Client: The target is an HTH hxlR-type domain-containing protein from bacteria.

Target sequence: MTKKISNSEKLFHCPVEATLSQIGGKYKMIILCHLIHDGTLRYNELQKYIPQATAKMLTQQLKELEHDGIIHRKVYPVVPPKTEYSLTERGKTLTDIIHSMRDWGRKYMAGSFEE

Starting nanobody, numbered sequentially: QVQLQESGGGLVQPGGSLRLSCAASGSTSDIFDMGWYRQVPGKERELVATIYSKGATSFADSARGRFTISRGNAKNTVYLQMNNLKPEDTAVYYCWSERLRGGYKMTWGQGTQVTVSS

Modelled complex:
């Protein structure tokens, strides 16, 4: 019997719970939308693109996505420091889920969006 | 600001084809997804097709298999190819575009009439 490997080391009650353990969070799916669109982004670009997120929240959710193997973080040893983020191969597998979430929102939540 | 201009609507017999075009202008670098919805007077609008920023597509069940959506060379133009048209496809078709950076904005055009009748 093949054991599934989980970054959380927790057994889950159902697959939806397991998925949410890695992509649940206020900004995680929004971060992934930007990385799918732009490929590689610097930390400062993510701050600009998601201005509703505090720096603390953005940093924490990027750390969690990196820990769960969904994004790759590259730090360049330059002055000033440069940090870039991109999707891993595992992270790219979430693209269809993200598209479905956006379509559902467009269809059922029209009129609920701030600008 | 993004502005959208639809074209290509018209009268067609059942079984026929039409190709709708949507040209985006203005601040187009912020556009994420684009697509089409349609509306029959007196009914709620229906999302017909989406083309995501990297080219993947999705369709309503009523359109799947008969319609395709694509981007033009400049990527600021989106096409809806409609084949095997049926009377129930009669509607006003609206192009839409979506921005997410720095706040959500959905923009749509003035619409183009598609009429399928014998």
């Amino acid at each position: 019997m093949t054991k599934k490997i989980s970054n959380s080391e927790k057994l889950f009650h159902c697959p939806v719970e397991a998925t949410l353990s890695q992509i649940g969070g206020k900004y995680k799916m929004i971060i992934l939308c930007h990385l799918i669109h732009d490929g590689t982004l610097r930390y400062n670009e993510l701050q600009k693109y998601i201005p509703q997120a505090t720096a603390k929240m953005l940093t924490q959710q990027l750390k969690e996505l990196e820990h769960d193997g969904i994004i790759h973080r590259k730090v360049y040893p330059v002055v000033p420091p440069k940090t870039e983020y991109s999707l891993t191969e595992r992270g790219k597998t979430l693209t269809d889920i993200i598209h479905s979430m956006r379509d559902w929102g467009r269809k059922y939540m029209a009129g609920s969006f701030e600008e | 600001q993004v502005q959208l201009q639809e074209s290509g609507g018209g009268l067609v017999q059942p079984g026929g084809s039409l190709r709708l075009s949507c040209a985006a202008s203005g601040s187009t670098s912020d556009i994420f997804d684009m697509g089409w919805y349609r509306q029959v007077p007196g009914k709620e609008r229906e999302l017909v097709a989406t083309i995501y920023s990297k080219g993947a597509t999705s369709f309503a069940d009523s359109a799947r298999g008969r319609f395709t959506i694509s981007r033009g060379n400049a990527k600021n133009t989106v096409y809806l190819q409609m084949n095997n048209l049926k009377p129930e496809d009669t509607a006003v078709y609206y192009c839409w575009s979506e921005r997410l950076r720095g706040g959500y904005k959905m923009t749509w055009g003035q619409g183009t009439q598609v009429t399928v009748s014998s």

Consultant: All structures and binding outcomes here are predicted from modeled complexes, not measured.

Client: What does p.Met106Asp do? This CDR3 methionine rests against the target's Arg106.

Consultant: The mutant ranks far lower, with no reliable pose. Although aspartate complements arginine's charge, the site may need methionine's longer, nonpolar side chain.

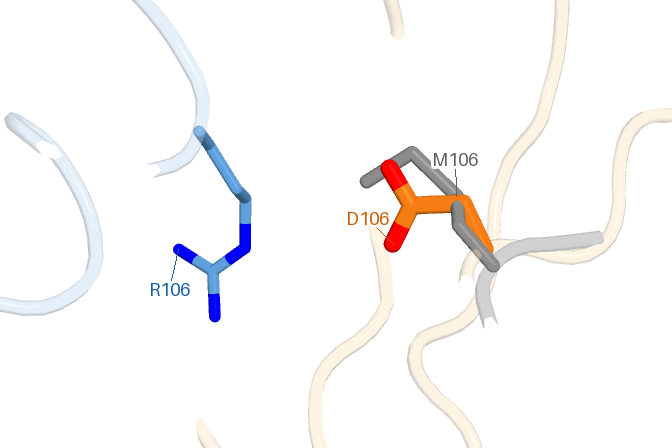
p.Met106Asp overlaid on the earlier pose near target Arg106, with the old side chain gray, the new one orange and target residues blue. Each close-up shows one of several predicted models, with close polar atoms joined by dashes; a bond that most other predictions lack is treated as absent in the text.

Client: And p.Phe32Trp, in CDR1, where phenylalanine lies against the target's His34 and His37?

Consultant: It ranks higher and becomes the running best. Tryptophan keeps both contacts, reaches target Cys33 and Arg102, and hydrogen-bonds to His37, so its larger ring and NH group probably suit this helical surface. Elsewhere, CDR3 gains hydrogen bonds to target His34 and Glu114 and loses one to Tyr49.

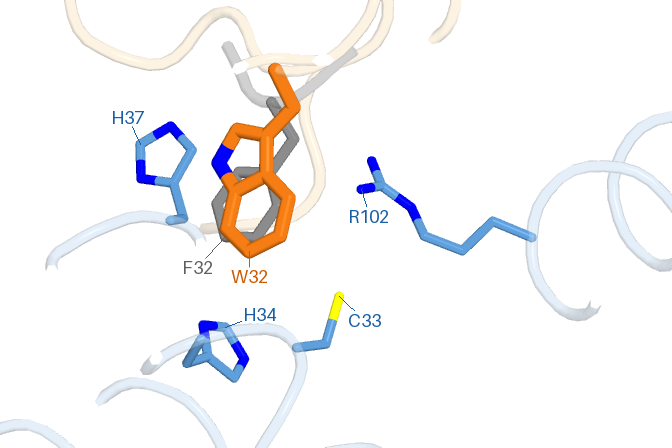
p.Phe32Trp with target Cys33, His34, His37 and Arg102.

Client: Ser53 in CDR2 now only grazes the target's His37. What about p.Ser53Asp?

Consultant: This comes out ahead in the prediction and is carried forward alongside Trp32. Aspartate packs against and hydrogen-bonds to His37, and forms a salt bridge with target Arg102. Those gains apparently outweigh binder Glu98 losing its own bridge to that arginine.

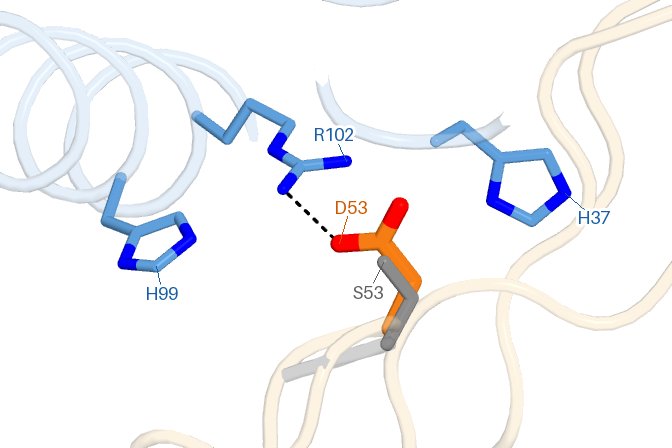
p.Ser53Asp with target His37, His99 and Arg102.

Client: Its neighbor Tyr52 contacts the target's His99 and Asp103, hydrogen-bonding to the latter. How does p.Tyr52Ala fare?

Consultant: It falls far behind in the prediction and has no dependable pose. Alanine removes both ring and hydroxyl, so either the packing or the hydrogen bond could be what matters.

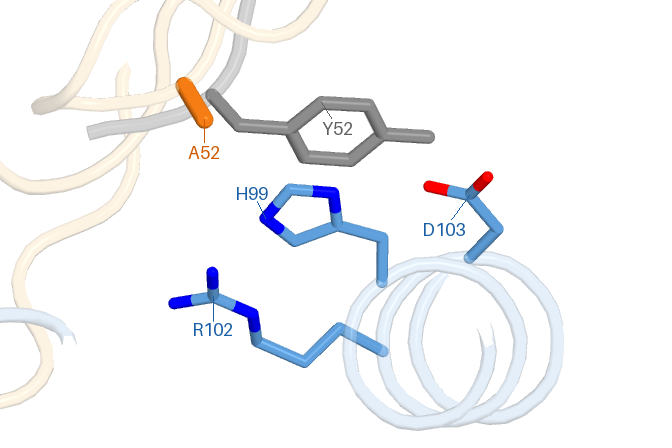
p.Tyr52Ala overlaid on the earlier pose near target His99, Arg102 and Asp103.

Client: What of p.Lys105Ile? At this stage the CDR3 lysine just brushes the target's Glu115.

Consultant: The ranking is much lower. Isoleucine makes no lasting target contact, and binder Arg101 loses its hold on target His34. Perhaps the positive charge helps position the loop beside the target's acidic tail.

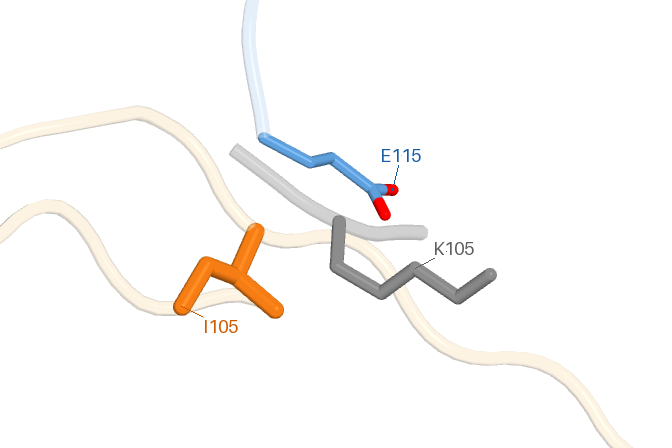
p.Lys105Ile with target Glu115.

Client: Next door, Tyr104 lies against the target's Phe113 and shares a backbone hydrogen bond with Glu114. And p.Tyr104Lys?

Consultant: It ranks about level, so Tyr104 stays. Lysine leans on target Glu115 instead. Binder Trp32 and Lys54 lose some contacts, while binder Asp33 and Tyr37 add some with target Arg106, and the changes seem to cancel.

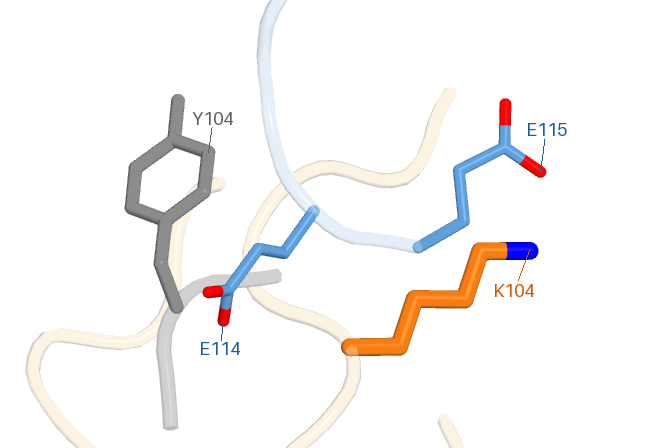
p.Tyr104Lys near target Glu114 and Glu115, with the old binder overlaid on the new pose.

Client: In CDR2, Lys54 touches the target's Ile36 and His37 and hydrogen-bonds to the His37 backbone. How about p.Lys54His?

Consultant: That ranks far below the running best. Only the Ile36 contact survives, probably because the shorter, stiffer histidine cannot reach the backbone as lysine does.

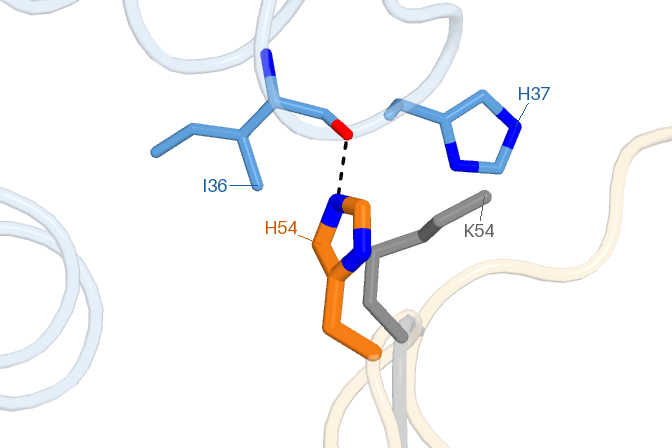
p.Lys54His with target Ile36 and His37.

Client: Ile31 in CDR1 makes only glancing contact with the target's His37. What happens with p.Ile31Asn?

Consultant: The mutant comes out far behind in the prediction, without a trustworthy pose. So slight a contact does not explain this; isoleucine may help shape the loop carrying Trp32.

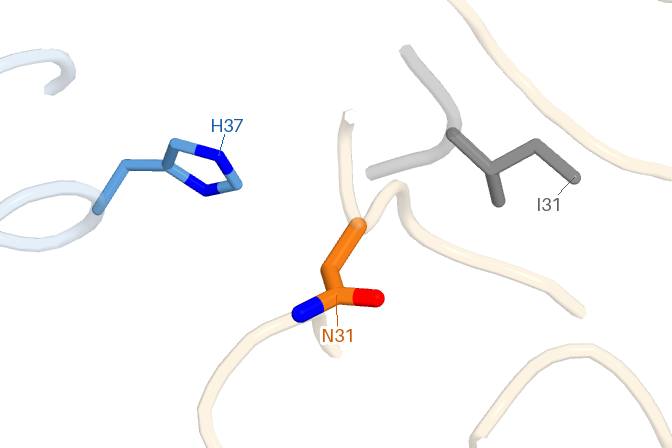
p.Ile31Asn overlaid on the earlier pose near target His37.

Client: And p.Leu100Phe in CDR3, where leucine now skims the target's Arg102?

Consultant: It ranks higher, and Phe100 joins Trp32 and Asp53 in the running best. Phenylalanine packs against Arg102, plausibly because a flat aromatic ring suits arginine's flat, charged end. Binder Glu98 also gains packing against target Arg106.

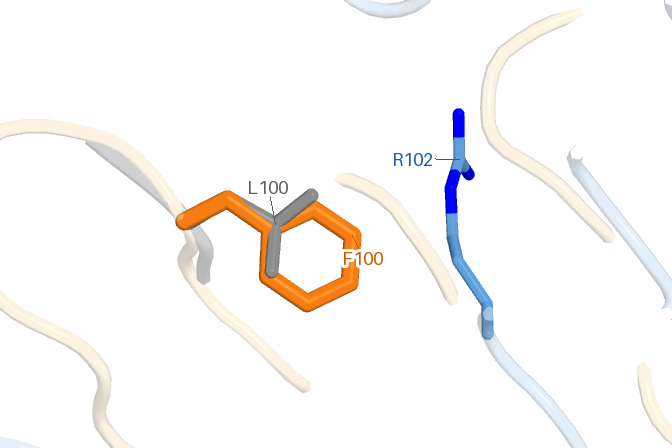
p.Leu100Phe with target Arg102.

Client: That CDR3 glutamate also forms a salt bridge with the target's Arg106. What does p.Glu98Lys give?

Consultant: A far lower rank, and no convincing pose. Reversing the charge likely replaces attraction with repulsion beside the target's arginines.

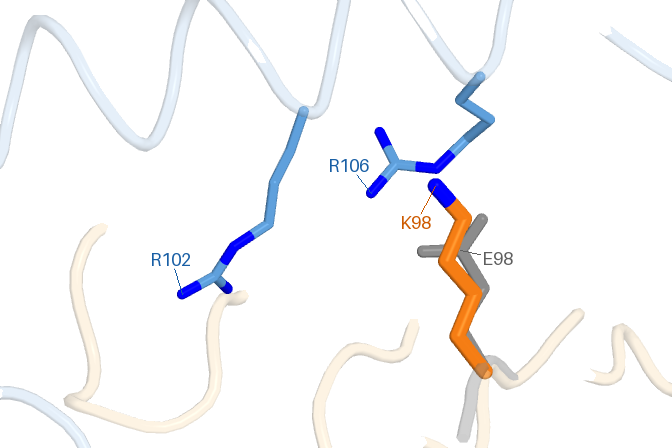
p.Glu98Lys overlaid on the earlier pose near target Arg102 and Arg106.

Client: Thr50 in CDR2 currently has only a faint contact with the target's Arg106. How does p.Thr50Tyr compare?

Consultant: It lands far behind in the prediction. Tyrosine packs against target Asp103 and Arg106 and hydrogen-bonds to Asp103, but the nanobody shifts. Despite new framework contacts, binder Trp32 leaves target Cys33 and His34, and binder Tyr52 loses its bond to Asp103. The added bulk seems to displace more useful interactions.

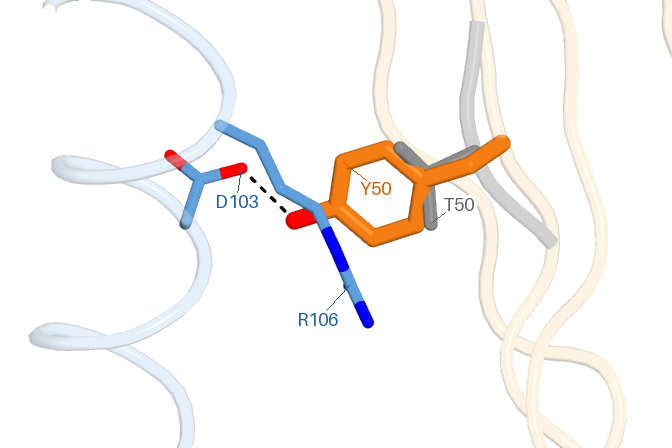
p.Thr50Tyr near target Asp103 and Arg106, with the old binder overlaid on the new pose.

Client: Back to Tyr104, with its contacts to the target's Phe113 and Glu114: what about p.Tyr104Thr?

Consultant: This mutant ranks much lower. Threonine still touches Phe113, but the backbone bond to Glu114 goes, and although contacts form elsewhere, binder Glu98 and Phe100 stop packing against the target's arginines. Lysine was tolerated without that bond, so length, or avoiding a branch near the backbone, may matter more than the ring.

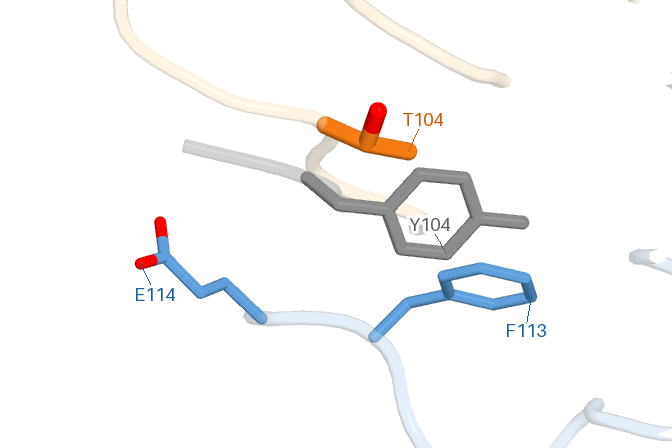
p.Tyr104Thr with target Phe113 and Glu114.

Client: Asp33 in CDR1 forms salt bridges with the target's Arg102 and Arg106. What follows from p.Asp33Asn?

Consultant: It comes out far behind in the prediction, with no reliable placement on the target. Asparagine is nearly the same shape but neutral, which points to charge as the important feature.

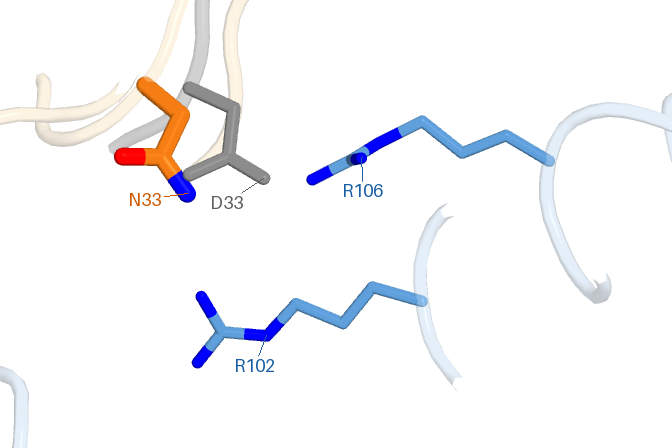
p.Asp33Asn with target Arg102 and Arg106.

Client: And p.Asp33Gln, replacing the same bridging aspartate?

Consultant: It also ranks far lower, and its pose is uncertain. Extra reach evidently does not make up for the missing charge.

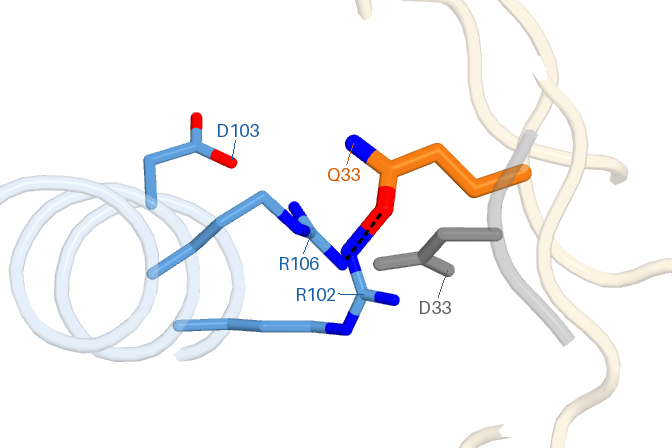
p.Asp33Gln with target Arg102, Asp103 and Arg106.

Client: What about p.Thr50Glu, at the threonine that grazes the target's Arg106?

Consultant: The prediction puts it far behind, with no settled pose. Both replacements here are larger than threonine, suggesting limited room, and glutamate may also be repelled by target Asp103.

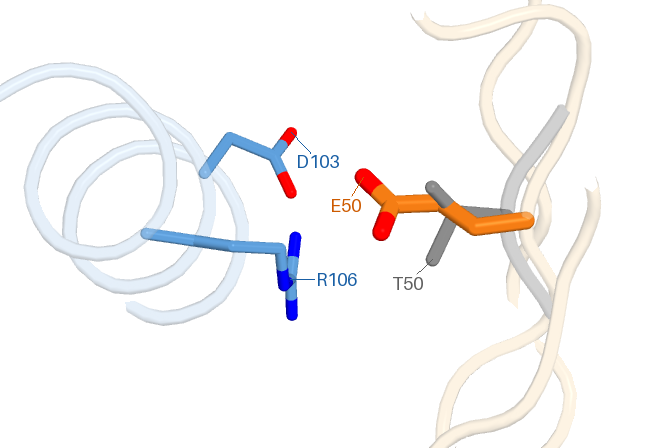
p.Thr50Glu overlaid on the earlier pose near target Asp103 and Arg106.

Client: Arg101 in CDR3 packs against the target's His34 and Tyr49, hydrogen-bonds to His34 and forms a salt bridge with Asp38. How does p.Arg101Val do?

Consultant: It ranks far lower. Valine holds no stable contact and the pose moves, costing binder Asp53, Lys54 and Glu98 an interaction each. Arginine's reach and charge probably anchor this side of the interface.

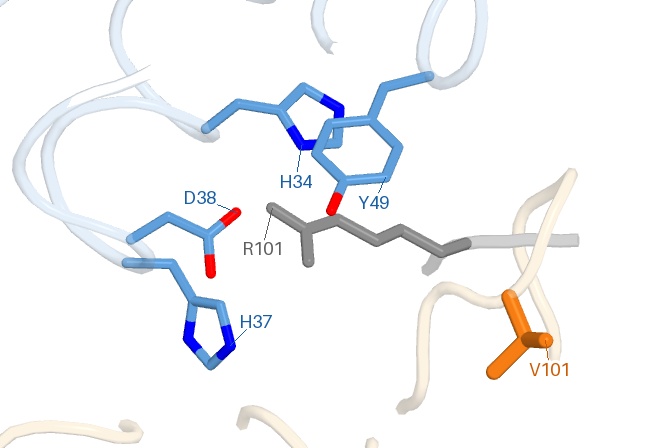
p.Arg101Val with target His34, His37, Asp38 and Tyr49.

Client: Which design is best overall?

Consultant: The one carrying p.Phe32Trp+p.Ser53Asp+p.Leu100Phe. It ranks far higher than the starting nanobody, and its modeled interface is moderately confident.

Final sequence: QVQLQESGGGLVQPGGSLRLSCAASGSTSDIWDMGWYRQVPGKERELVATIYDKGATSFADSARGRFTISRGNAKNTVYLQMNNLKPEDTAVYYCWSERFRGGYKMTWGQGTQVTVSS

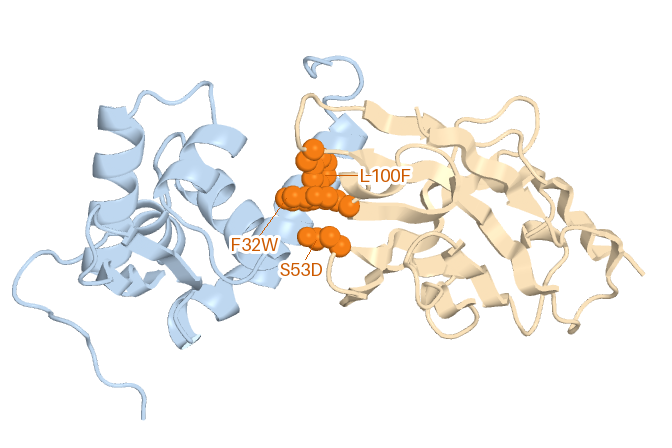
The final complex, with the target pale blue, the binder pale orange and side chains that differ from the start as orange spheres.

Client: So what does this target want from a binder?

Consultant: The predictions favor acids facing the target's Arg102 and Arg106, supplied by binder Asp33, Asp53 and Glu98, with binder Phe100 and Met106 packing against those arginines. The target's His34 and His37 suit a large aromatic that can hydrogen-bond, binder Trp32, while its His99 and Asp103 suit binder Tyr52.

Long, basic side chains are favored around this core: binder Lys54 at the target's His37 backbone, Arg101 at its Asp38 and Lys105 near its Glu115. Binder position 104 accepts tyrosine or lysine, but not threonine.

The predictions argue against neutralizing binder Asp33, reversing Glu98's charge, stripping Tyr52 of its ring, enlarging Thr50, or putting short polar residues in place of Ile31 or Met106. Even residues that scarcely touch the target can matter, and new contacts can be a poor trade if they displace established ones.